# Designing an antibody against a phosphopantetheine-binding protein

The target is a phosphopantetheine-binding protein from Betaproteobacteria.

Target sequence: MDSIGLIREFLEERLGVAPETVVAEAPLGELGVDSLMMLELIFEFEDRFGVKLSKDLKSPRTVGEMVSLMDRLRSQQP

Starting antibody, heavy and light variable domains: VH: EVQLVESGGGLVKPGGSLKLSCAASGFTFSDYGMSWVRQTPEKRLEWVAMILLGEDDKYYPDSVKGRFTISRDNAKNTLYLQMSSLRSEDTAMYYCARLGKHSPLEYWGQGTLVTVSA VL: DIQMTQSPASQSASLGESVTITCLASQTINKNLAWYQQKPGKSPQLLIYAADKLADGVPSRFSGSGSGTKFSFKISSLQAEDFVSYYCQQSATSTFTFGGGTKLEIK

Predicted starting complex, target first:
């Protein structure tokens, strides 16, 4: 499953967000992703892909920023 | 393994103040959101505070807002609950709980008892 | 705040029977519902998360279902250790609320 597919699945299941609204330019806050939901999304990413997100990373503001972060970390993982 | 140990409970008069502590171990404390949850003598569970990462991201129900303050010291792996203007309705067992991947209240301590009585 | 109405407040049953406990949310919480077990003198322990998923190490006789506003928790083939208290809890917002609890008693 690619990174945007994971995000779409998570947001539909947890927040009821229609997958077609989850596009790169969409602000995560407008989709309902608050600080708590962001932490839970990060936990899902870490668990699914066996990685640990660096504490130095800034919280992404848009879906596209989150996808880019996830893709970069996945490409560094064996 | 995740361990959470509450302390600081006791008997206090109405209008008084009390500060609870929760010592955390077995995980990287600064990575996780933390909550306080209380259980009344009637066995009702009530969430009373949450702090996410850092000190500024705090949440409270209306029943304790303005009277209770959650805080954390990441260097000491310790969560705090400062309680003031205590009422008899605040009598409860107070639990510390950690955010987990399955639930924001996934791991719980053993509790510390607060009794507010004249 | 989202109100959680849990029923029944208490229920009697015999070993080997099945029981169902219900929680109703005052507004949609999607699948952001957890079920906890609490044994006397102990803190609550997570059994079910995301409405229908078993937490690690939880026996398969426990199950959950529902989404939106109506949720069910079922215990099949009741064991002696199951006659304790159960609570639902919503986490759809950052202001969590619990159901009133259900005490399960042996008949």
């Amino acid at each position: 499953m690619d990174s945007i597919g994971l995000i779409r699945e998570f947001l539909e299941e947890r927040l009821g967000v229609a997958p077609e609204t989850v596009v790169a330019e969409a602000p995560l806050g407008e989709l309902g992703v608050d600080s708590l939901m962001m932490l839970e999304l990060i936990f899902e990413f870490e668990d699914r892909f066996g990685v640990k997100l660096s504490k130095d990373l800034k919280s992404p503001r848009t879906v596209g920023e989150m996808v880019s972060l996830m893709d970069r970390l996945r490409s560094q993982q064996p | 393994e995740v361990q959470l140990v509450e302390s600081g409970g006791g008997l206090v008069k109405p209008g008084g103040s009390l500060k609870l502590s929760c010592a955390a171990s077995g995980f990287t404390f600064s990575d996780y959101g933390m909550s306080w949850v209380r259980q009344t003598p009637e066995k009702r569970l009530e969430w009373v505070a949450m702090i996410l990462l850092g000190e500024d991201d705090k949440y409270y129900p209306d029943s304790v807002k303005g009277r209770f303050t959650i805080s954390r010291d990441n260097a000491k792996n310790t969560l705090y609950l400062q309680m003031s203007s205590l009422r008899s309705e605040d009598t409860a067992m107070y639990y510390c709980a950690r955010l987990g991947k399955h639930s924001p209240l996934e791991y719980w301590g053993q509790g510390t008892l607060v009794t507010v009585s004249a | 705040d989202i109100q959680m109405t849990q029923s029944p407040a208490s229920q009697s049953a015999s070993l080997g029977e099945s029981v169902t406990i219900t929680c109703l949310a005052s507004q949609t919480i999607n699948k952001n519902l957890a079920w906890y077990q609490q044994k006397p003198g102990k803190s609550p322990q997570l059994l079910i998360y995301a409405a229908d998923k078993l937490a690690d190490g939880v026996p398969s006789r426990f199950s959950g279902s529902g989404s939106g506003t109506k949720f069910s928790f079922k215990i099949s083939s009741l064991q002696a250790e199951d006659f304790v208290s159960y609570y639902c809890q919503q986490s759809a917002t950052s202001t969590f609320t619990f159901g009133g609890g259900t005490k399960l008693e042996i008949k």

All structures and effects described here are computed by modelling the interface, and no experiment has confirmed them. Residues are numbered sequentially along each chain.

## 1. CDR-H3 and CDR-L1

Choose one label for heavy-chain L99F + light-chain N32G: beneficial, detrimental, or neutral.

Prediction: Detrimental. The variant is predicted to bind worse than the starting design, which remains the best design so far. Heavy-chain L99 rests against target L39 and F43, and F99 keeps both while adding L36. Light-chain N32 hydrogen-bonds through its side chain to R14 of the target, both backbone and side chain; G32 makes no steady contact. Glycine has no side chain to replace those bonds, which probably contributes. A new backbone-to-backbone hydrogen bond from light-chain K31 to target E13 doesn't make up the difference.

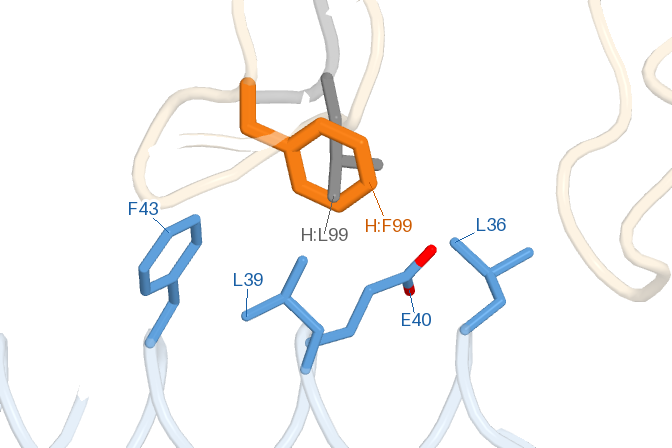
Close-up of heavy-chain L99F near target L36, L39, E40 and F43, with the old side chain gray, the new one orange and the target blue. Throughout, dashed lines are the polar contacts of just the one model drawn; the text follows the consensus of the predictions, so the two can differ.

## 2. CDR-L1 and CDR-L3

Claim: the light-chain N32L + F96L variant and the best design so far bind the target about equally. True or false?

Prediction: False; the variant is predicted to bind worse, and neither mutation is kept. N32 gives up its hydrogen bonds to target R14, and L32 lies against R14 and M37 instead. At position 96, phenylalanine's packing against target L36 shrinks to a light touch with leucine. Light-chain N30 gains a hydrogen bond to the backbone of target L15, while heavy-chain K101 loses its packing against D47. A likely factor is that leucine, being nonpolar, cannot hydrogen-bond to R14 through its side chain.

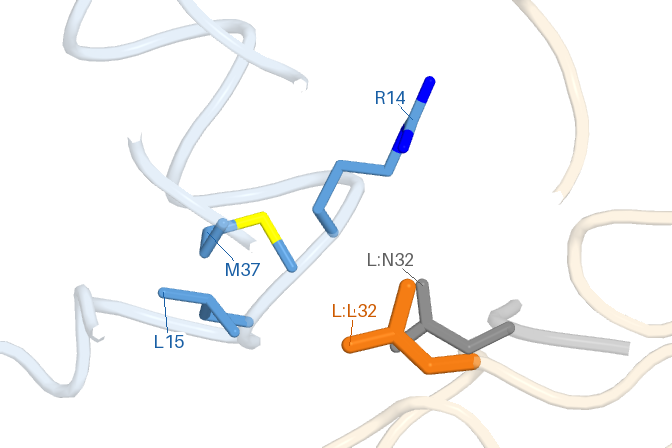
Close-up of light-chain N32L, with target R14, L15 and M37 drawn.

## 3. CDR-H2, CDR-H3 and CDR-L1

Does combining heavy-chain D57Y + S103P with light-chain N30D weaken binding?

Prediction: Yes, by a large margin, so the starting design stays in place. Before the change, heavy-chain D57 hydrogen-bonds to target S35, S103 lightly meets E40, and light-chain N30 sits on R14 and L15 with a hydrogen bond to R14's backbone. In the variant, none of the three new residues has a placement the model can be trusted on. The new contacts therefore cannot be read, and the drop cannot be pinned on any one mutation.

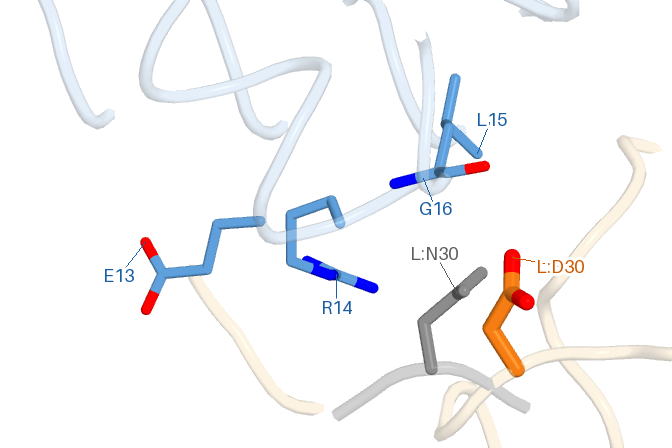
Close-up of light-chain N30D, with target E13, R14, L15 and G16 drawn.

## 4. CDR-H2, CDR-H3 and CDR-L1

Is the heavy-chain L52V + H102R, light-chain N30L variant predicted to be the better binder here?

Prediction: Yes, predicted better, and all three mutations carry forward. Heavy-chain V52 keeps target S35 and L36 and adds L39. H102 has no steady contact, whereas R102 forms a salt bridge with target E13, a partner that light-chain K53 gives up. Light-chain L30 trades N30's hydrogen bond to the backbone of R14 for nonpolar packing on L15. Light-chain S91 also gains a backbone hydrogen bond to R14. Arginine's positive charge suits the acidic E13, a plausible part of the gain, though the three mutations are not separated.

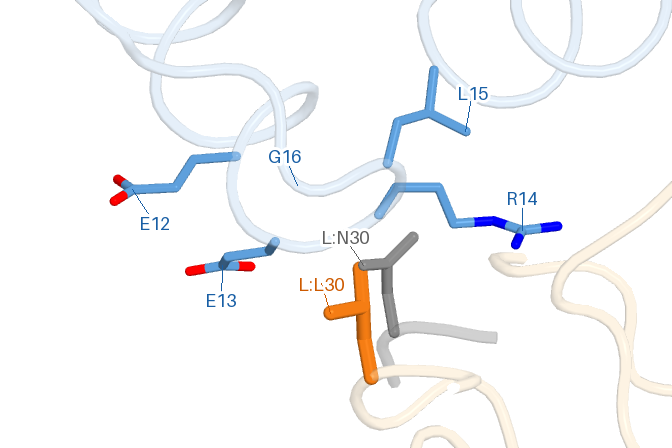
Close-up of light-chain N30L, with target E12, E13, R14, L15 and G16 drawn.

## 5. CDR-H2 and CDR-H3

Choose one label for heavy-chain V52L + R102Y: beneficial, detrimental, or neutral.

Prediction: Detrimental, and strongly so; V52 and R102 stay. L52 keeps target S35 and L36 but loses L39. Y102 swaps the salt bridge with E13 for a hydrogen bond to E44 and packing against R14. On the light chain, N32 no longer packs on R14 and S91 loses its backbone hydrogen bond there, while S94 gains one to D34. The loss of a positive charge beside E13 is a likely contributor.

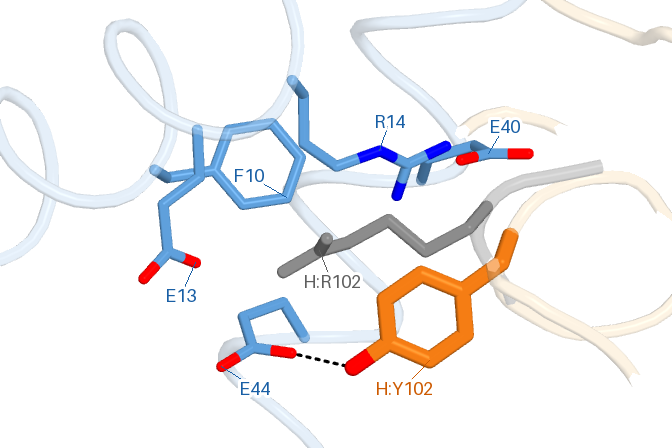
Close-up of heavy-chain R102Y, with target F10, E13, R14, E40 and E44 drawn.

## 6. Three positions around CDR-H2

Claim: the heavy-chain L53F + D57A + Y59D variant and the best design so far bind the target about equally. True or false?

Prediction: False; the variant is predicted to bind far worse, and it is dropped. L53 lies against target L39 and K55, but F53 only grazes I42. D57 hydrogen-bonds to S35, a bond that alanine's side chain cannot make. Y59's light contact with D34 and S35 disappears with D59. Heavy-chain D31 and V52 also lose packing, on K55 and L36 respectively. The broad loss of contact fits the result without showing which mutation matters most.

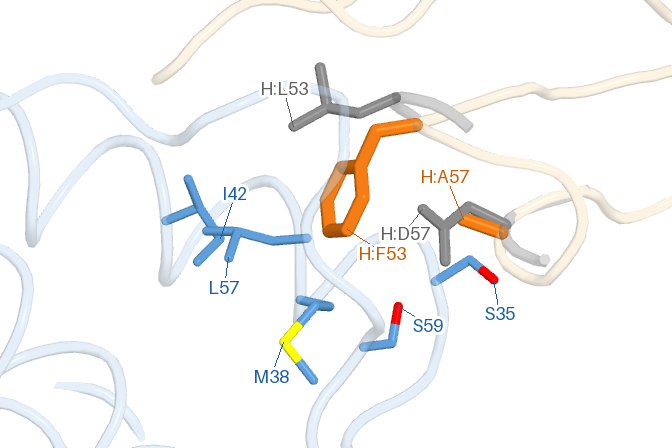
Close-up of heavy-chain L53F and D57A, the old binder laid onto the new pose, with target S35, M38, I42, L57 and S59 drawn.

## 7. CDR-H1 and CDR-H3

Does heavy-chain Y32M + R102N + S103N weaken binding?

Prediction: Yes, greatly, so the best design so far is unchanged. M32 still covers target F43, as Y32 does. N102 replaces the salt bridge to E13 with a hydrogen bond to R14. S103 hydrogen-bonds to R14 and E40; N103 keeps only the backbone bond to E40 and packs on L36 and E40. Light-chain S91 loses its backbone bond to R14. Neutral asparagine cannot pair its charge with E13 as arginine does, which may explain part of the fall.

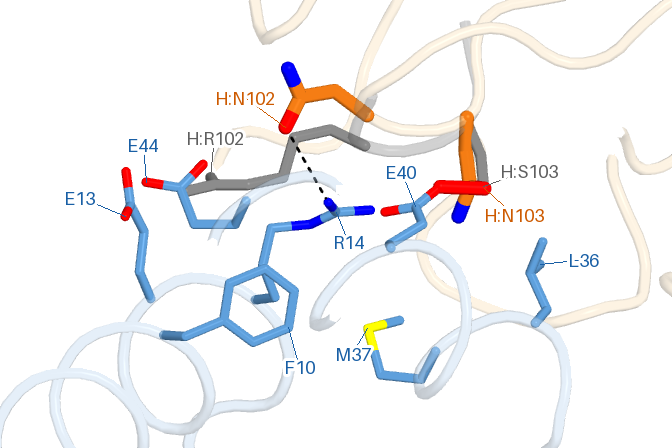
Close-up of heavy-chain S103N and R102N, with target F10, E13, R14, L36, M37, E40 and E44 drawn.

## 8. Two positions around CDR-H2

Is the heavy-chain M50Q + V52M variant predicted to be the better binder here?

Prediction: No, predicted far worse, and neither mutation is kept. M52 touches the same target residues as V52: S35, L36 and L39. M50 packs against L36, while Q50 only brushes it. Glutamine's polar side chain is less at home against leucine, but that modest change hardly accounts for so large a drop.

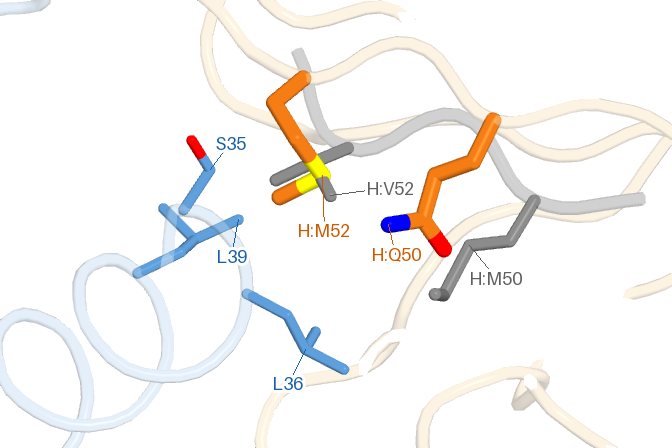
Close-up of heavy-chain V52M and M50Q, with target S35, L36 and L39 drawn.

## 9. CDR-H3 and CDR-L3

Choose one label for heavy-chain R102H + light-chain F96L: beneficial, detrimental, or neutral.

Prediction: Detrimental, by a wide margin; R102 and F96 remain. H102 makes no steady contact, so the salt bridge to target E13 is gone. Light-chain position 96 only skims L36 with either residue. N32 and S91 on the light chain lose their packing and backbone hydrogen bond to R14, while S94 gains a bond to D34. Histidine carries much less positive charge than arginine, a probable reason for the lost pairing with E13.

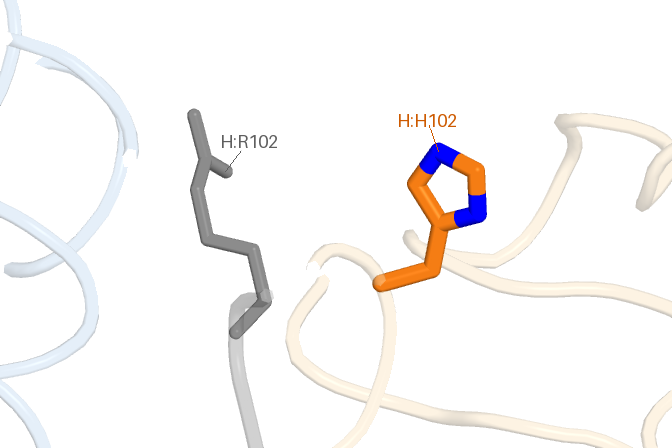
Close-up of heavy-chain R102H, the old binder laid onto the new pose; no target residue is close enough to be drawn.

## 10. CDR-H2 and CDR-L3

Claim: the heavy-chain G54T + light-chain F96W variant and the best design so far bind the target about equally. True or false?

Prediction: False; the variant is predicted to bind better, and both mutations are carried forward. Yet T54, like G54, has no steady target contact, and W96 meets L36 as lightly as F96 does. Heavy-chain M50 even loses its packing on L36, and V52 its packing on L39. The contacts do not explain this improvement.

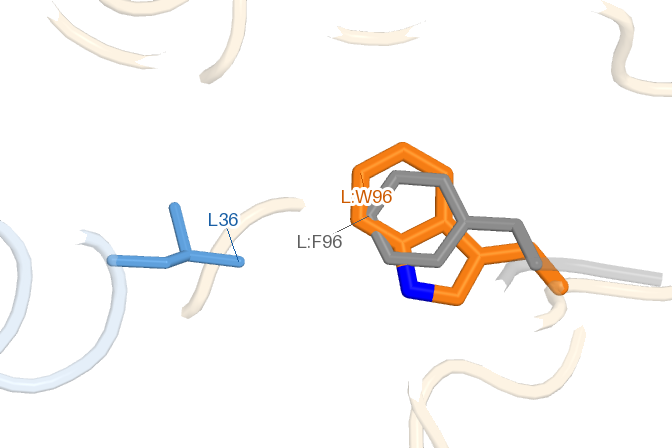
Close-up of light-chain F96W, with target L36 drawn.

## 11. CDR-H1, CDR-H2 and CDR-L1

Does heavy-chain Y32G + D57N with light-chain N32D weaken binding?

Prediction: Yes, severely, and the best design so far stands. Beforehand, heavy-chain Y32 covers target F43, D57 hydrogen-bonds to S35, and light-chain N32 both packs on and hydrogen-bonds to R14. None of the replacements is placed reliably, so their contacts cannot be judged. Glycine certainly lacks a side chain to cover F43, which may be one factor among the three.

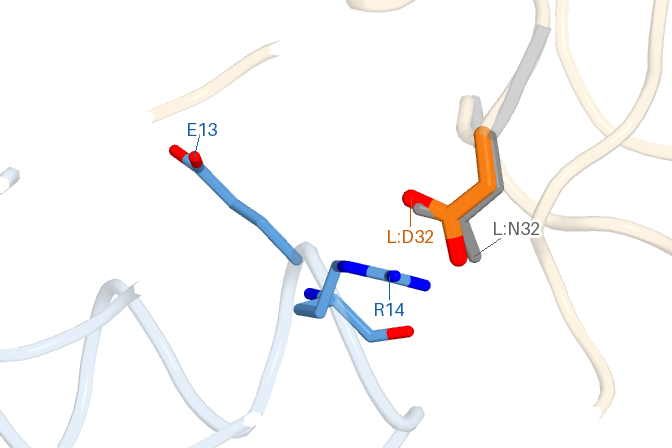
Close-up of light-chain N32D, the variant laid onto the earlier design's pose, with target E13 and R14 drawn.

## 12. CDR-H2 and CDR-L1

Is the heavy-chain V52L + light-chain L30Y variant predicted to be the better binder here?

Prediction: No, predicted far worse, so V52 and L30 stay. L52 keeps target L36 but loses S35. Y30 holds on to L15 and adds G16. Heavy-chain D31 exchanges packing on K55 for a salt bridge, and K101 gains packing on F43. These contacts look no poorer overall, so they leave the drop unexplained; both new side chains are larger, and a poorer fit is only a possibility.

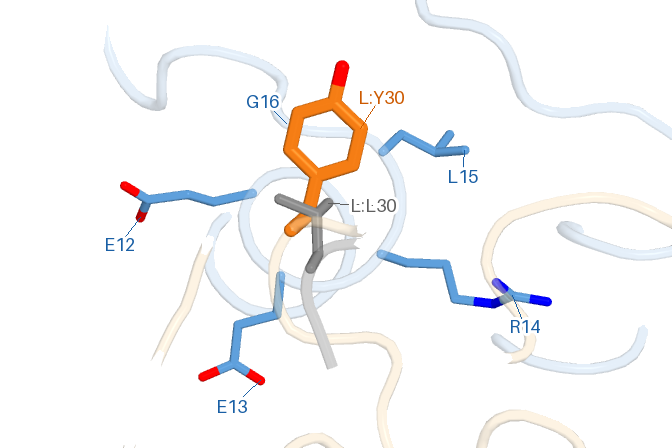
Close-up of light-chain L30Y, with target E12, E13, R14, L15 and G16 drawn.

## 13. CDR-H3 and CDR-L1

Choose one label for heavy-chain P104A + light-chain K31R: beneficial, detrimental, or neutral.

Prediction: Beneficial; this becomes the best design so far, with both mutations kept. Neither P104 nor A104 has a steady target contact. Light-chain K31 has none either, while R31 just reaches E13. Arginine keeps lysine's positive charge, which suits that acidic neighbor, but so slight a contact explains little of the gain.

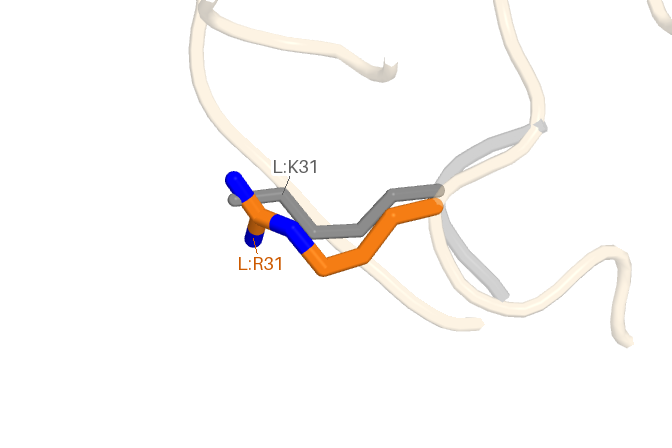
Close-up of light-chain K31R; no target residue is close enough to be drawn.

## 14. CDR-H2 and CDR-H3

Claim: the heavy-chain V52I + R102H variant and the best design so far bind the target about equally. True or false?

Prediction: False; the variant is predicted to bind far worse, and it is set aside. I52 meets target S35 and L36 just as V52 does. R102 now packs on F10 and forms salt bridges with both E13 and E44; H102 instead packs on R14 and makes a backbone hydrogen bond to E40. New contacts from heavy-chain M50 to L36 and S103 to R14 do not compensate. Losing the charge pairing with two acids is the likeliest contributor.

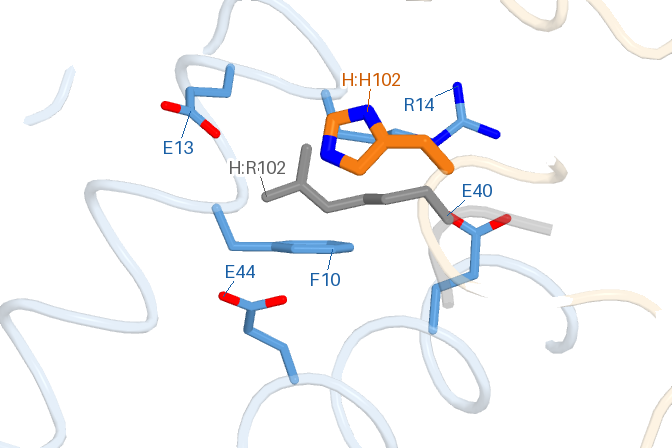
Close-up of heavy-chain R102H, with target F10, E13, R14, E40 and E44 drawn.

## 15. CDR-H2 and CDR-H3

Does heavy-chain L53A + R102Y + S103R weaken binding?

Prediction: Yes, heavily, and none of the three is kept. A53 loses L53's packing on target L39 and K55. Y102 replaces two salt bridges with a hydrogen bond to E13 and packing on R14. R103 gains a salt bridge with E40 but brings its positive charge close to R14. Elsewhere, R14 loses contacts with light-chain N32 and S91, though heavy-chain M50, D57 and Y59 gain some with L36 or S35. Repulsion between R103 and R14 may add to the losses.

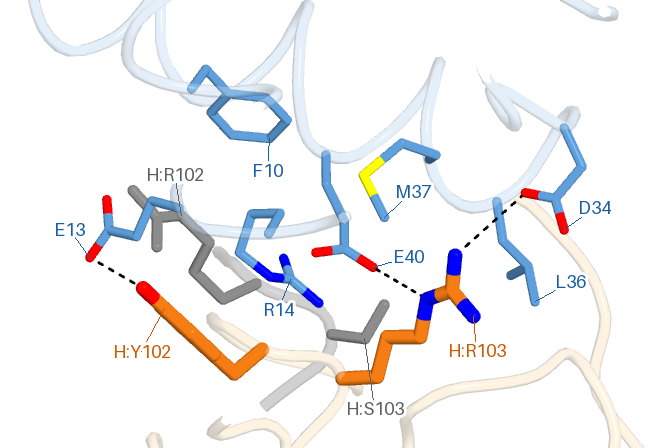
Close-up of heavy-chain R102Y and S103R, with target F10, E13, R14, D34, L36, M37 and E40 drawn.

## 16. CDR-H3 and CDR-L1

Is the heavy-chain R102K + light-chain L30Q variant predicted to be the better binder here?

Prediction: No, predicted far worse; R102 and L30 remain. K102 makes no steady contact, losing target F10, E13 and E44 together. Q30 shifts from L15 to G16. Heavy-chain M50, K101 and S103 pick up contacts with L36, F43 and R14, while L53 loses K55. Lysine has arginine's charge but not its contacts here, which suggests that charge alone is not enough at this position.

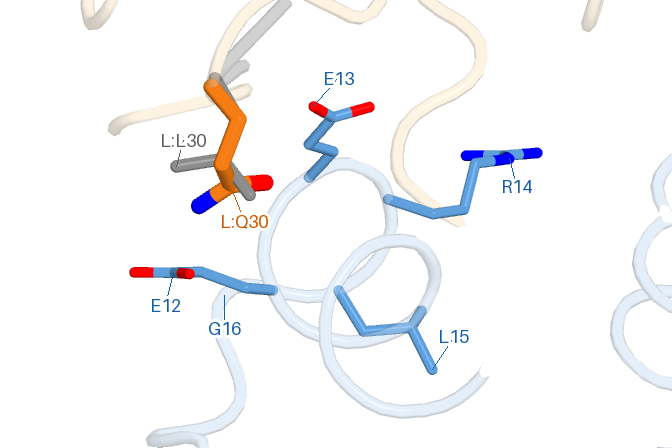
Close-up of light-chain L30Q, with target E12, E13, R14, L15 and G16 drawn.

## 17. CDR-H2 and CDR-H3

Choose one label for heavy-chain V52I + G100F: beneficial, detrimental, or neutral.

Prediction: Detrimental, plainly though not drastically, so V52 and G100 stay. I52 adds target L39 to S35 and L36. F100 grazes E40 where G100 grazes F43. R102 loses F10 and its salt bridge with E44, and now lies near the like-charged R14. Heavy-chain M50 and S103 gain contacts with L36 and R14. The weaker setting for R102's charge is a reasonable, unproven explanation.

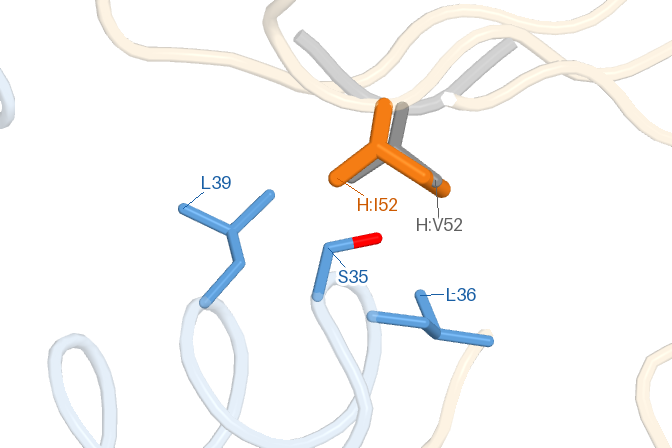
Close-up of heavy-chain V52I, with target S35, L36 and L39 drawn.

## The overall best design

The best design overall is the variant with heavy-chain P104A + light-chain K31R, built on the earlier gains. Relative to the start it carries heavy-chain L52V + G54T + H102R + P104A and light-chain N30L + K31R + F96W, and it is predicted to bind far better.

Final sequence: VH: EVQLVESGGGLVKPGGSLKLSCAASGFTFSDYGMSWVRQTPEKRLEWVAMIVLTEDDKYYPDSVKGRFTISRDNAKNTLYLQMSSLRSEDTAMYYCARLGKRSALEYWGQGTLVTVSA VL: DIQMTQSPASQSASLGESVTITCLASQTILRNLAWYQQKPGKSPQLLIYAADKLADGVPSRFSGSGSGTKFSFKISSLQAEDFVSYYCQQSATSTWTFGGGTKLEIK

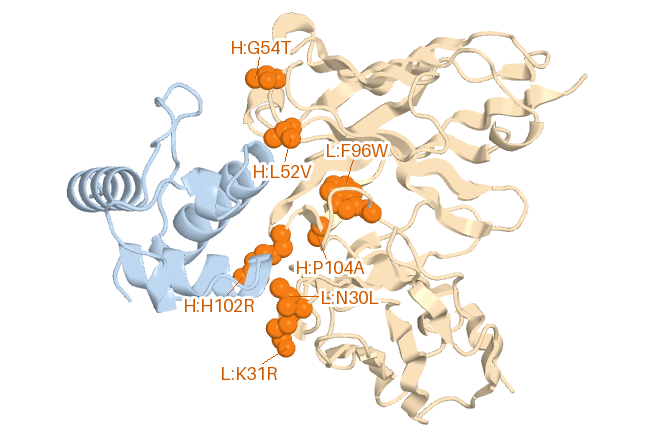
The whole final complex, target pale blue and binder pale orange, with the side chains that differ from the start as orange spheres.

## What this target wants from a binder

The predictions favor a positive charge facing the target's acids. Heavy-chain R102 is the clearest case: it reaches E13 and E44, and tyrosine, asparagine, histidine and lysine all appear only in far worse variants, always with other mutations. Heavy-chain K101, never mutated, pairs with D47.

Nonpolar side chains suit the greasy surface. The predictions favor leucine at light-chain 30, against L15, and at heavy-chain 53, against L39. At heavy-chain 52 they favor compact valine; leucine, isoleucine and methionine all lose there in combination. Heavy-chain Y32 covers F43, and keeping it looks prudent.

Polar side chains matter at light-chain N32, which holds R14, and at heavy-chain D57 and S103, which bond to S35 and E40. Every replacement tried at these three positions falls in a losing variant, though never alone.

The predictions advise against removing R102's charge, crowding R14 with another positive charge, or swapping N32 for a nonpolar residue. They also caution against counting contacts: heavy-chain M50 regains L36 in several losing variants, while G54T, P104A, K31R and F96W arrive in winning pairs with little contact to explain why.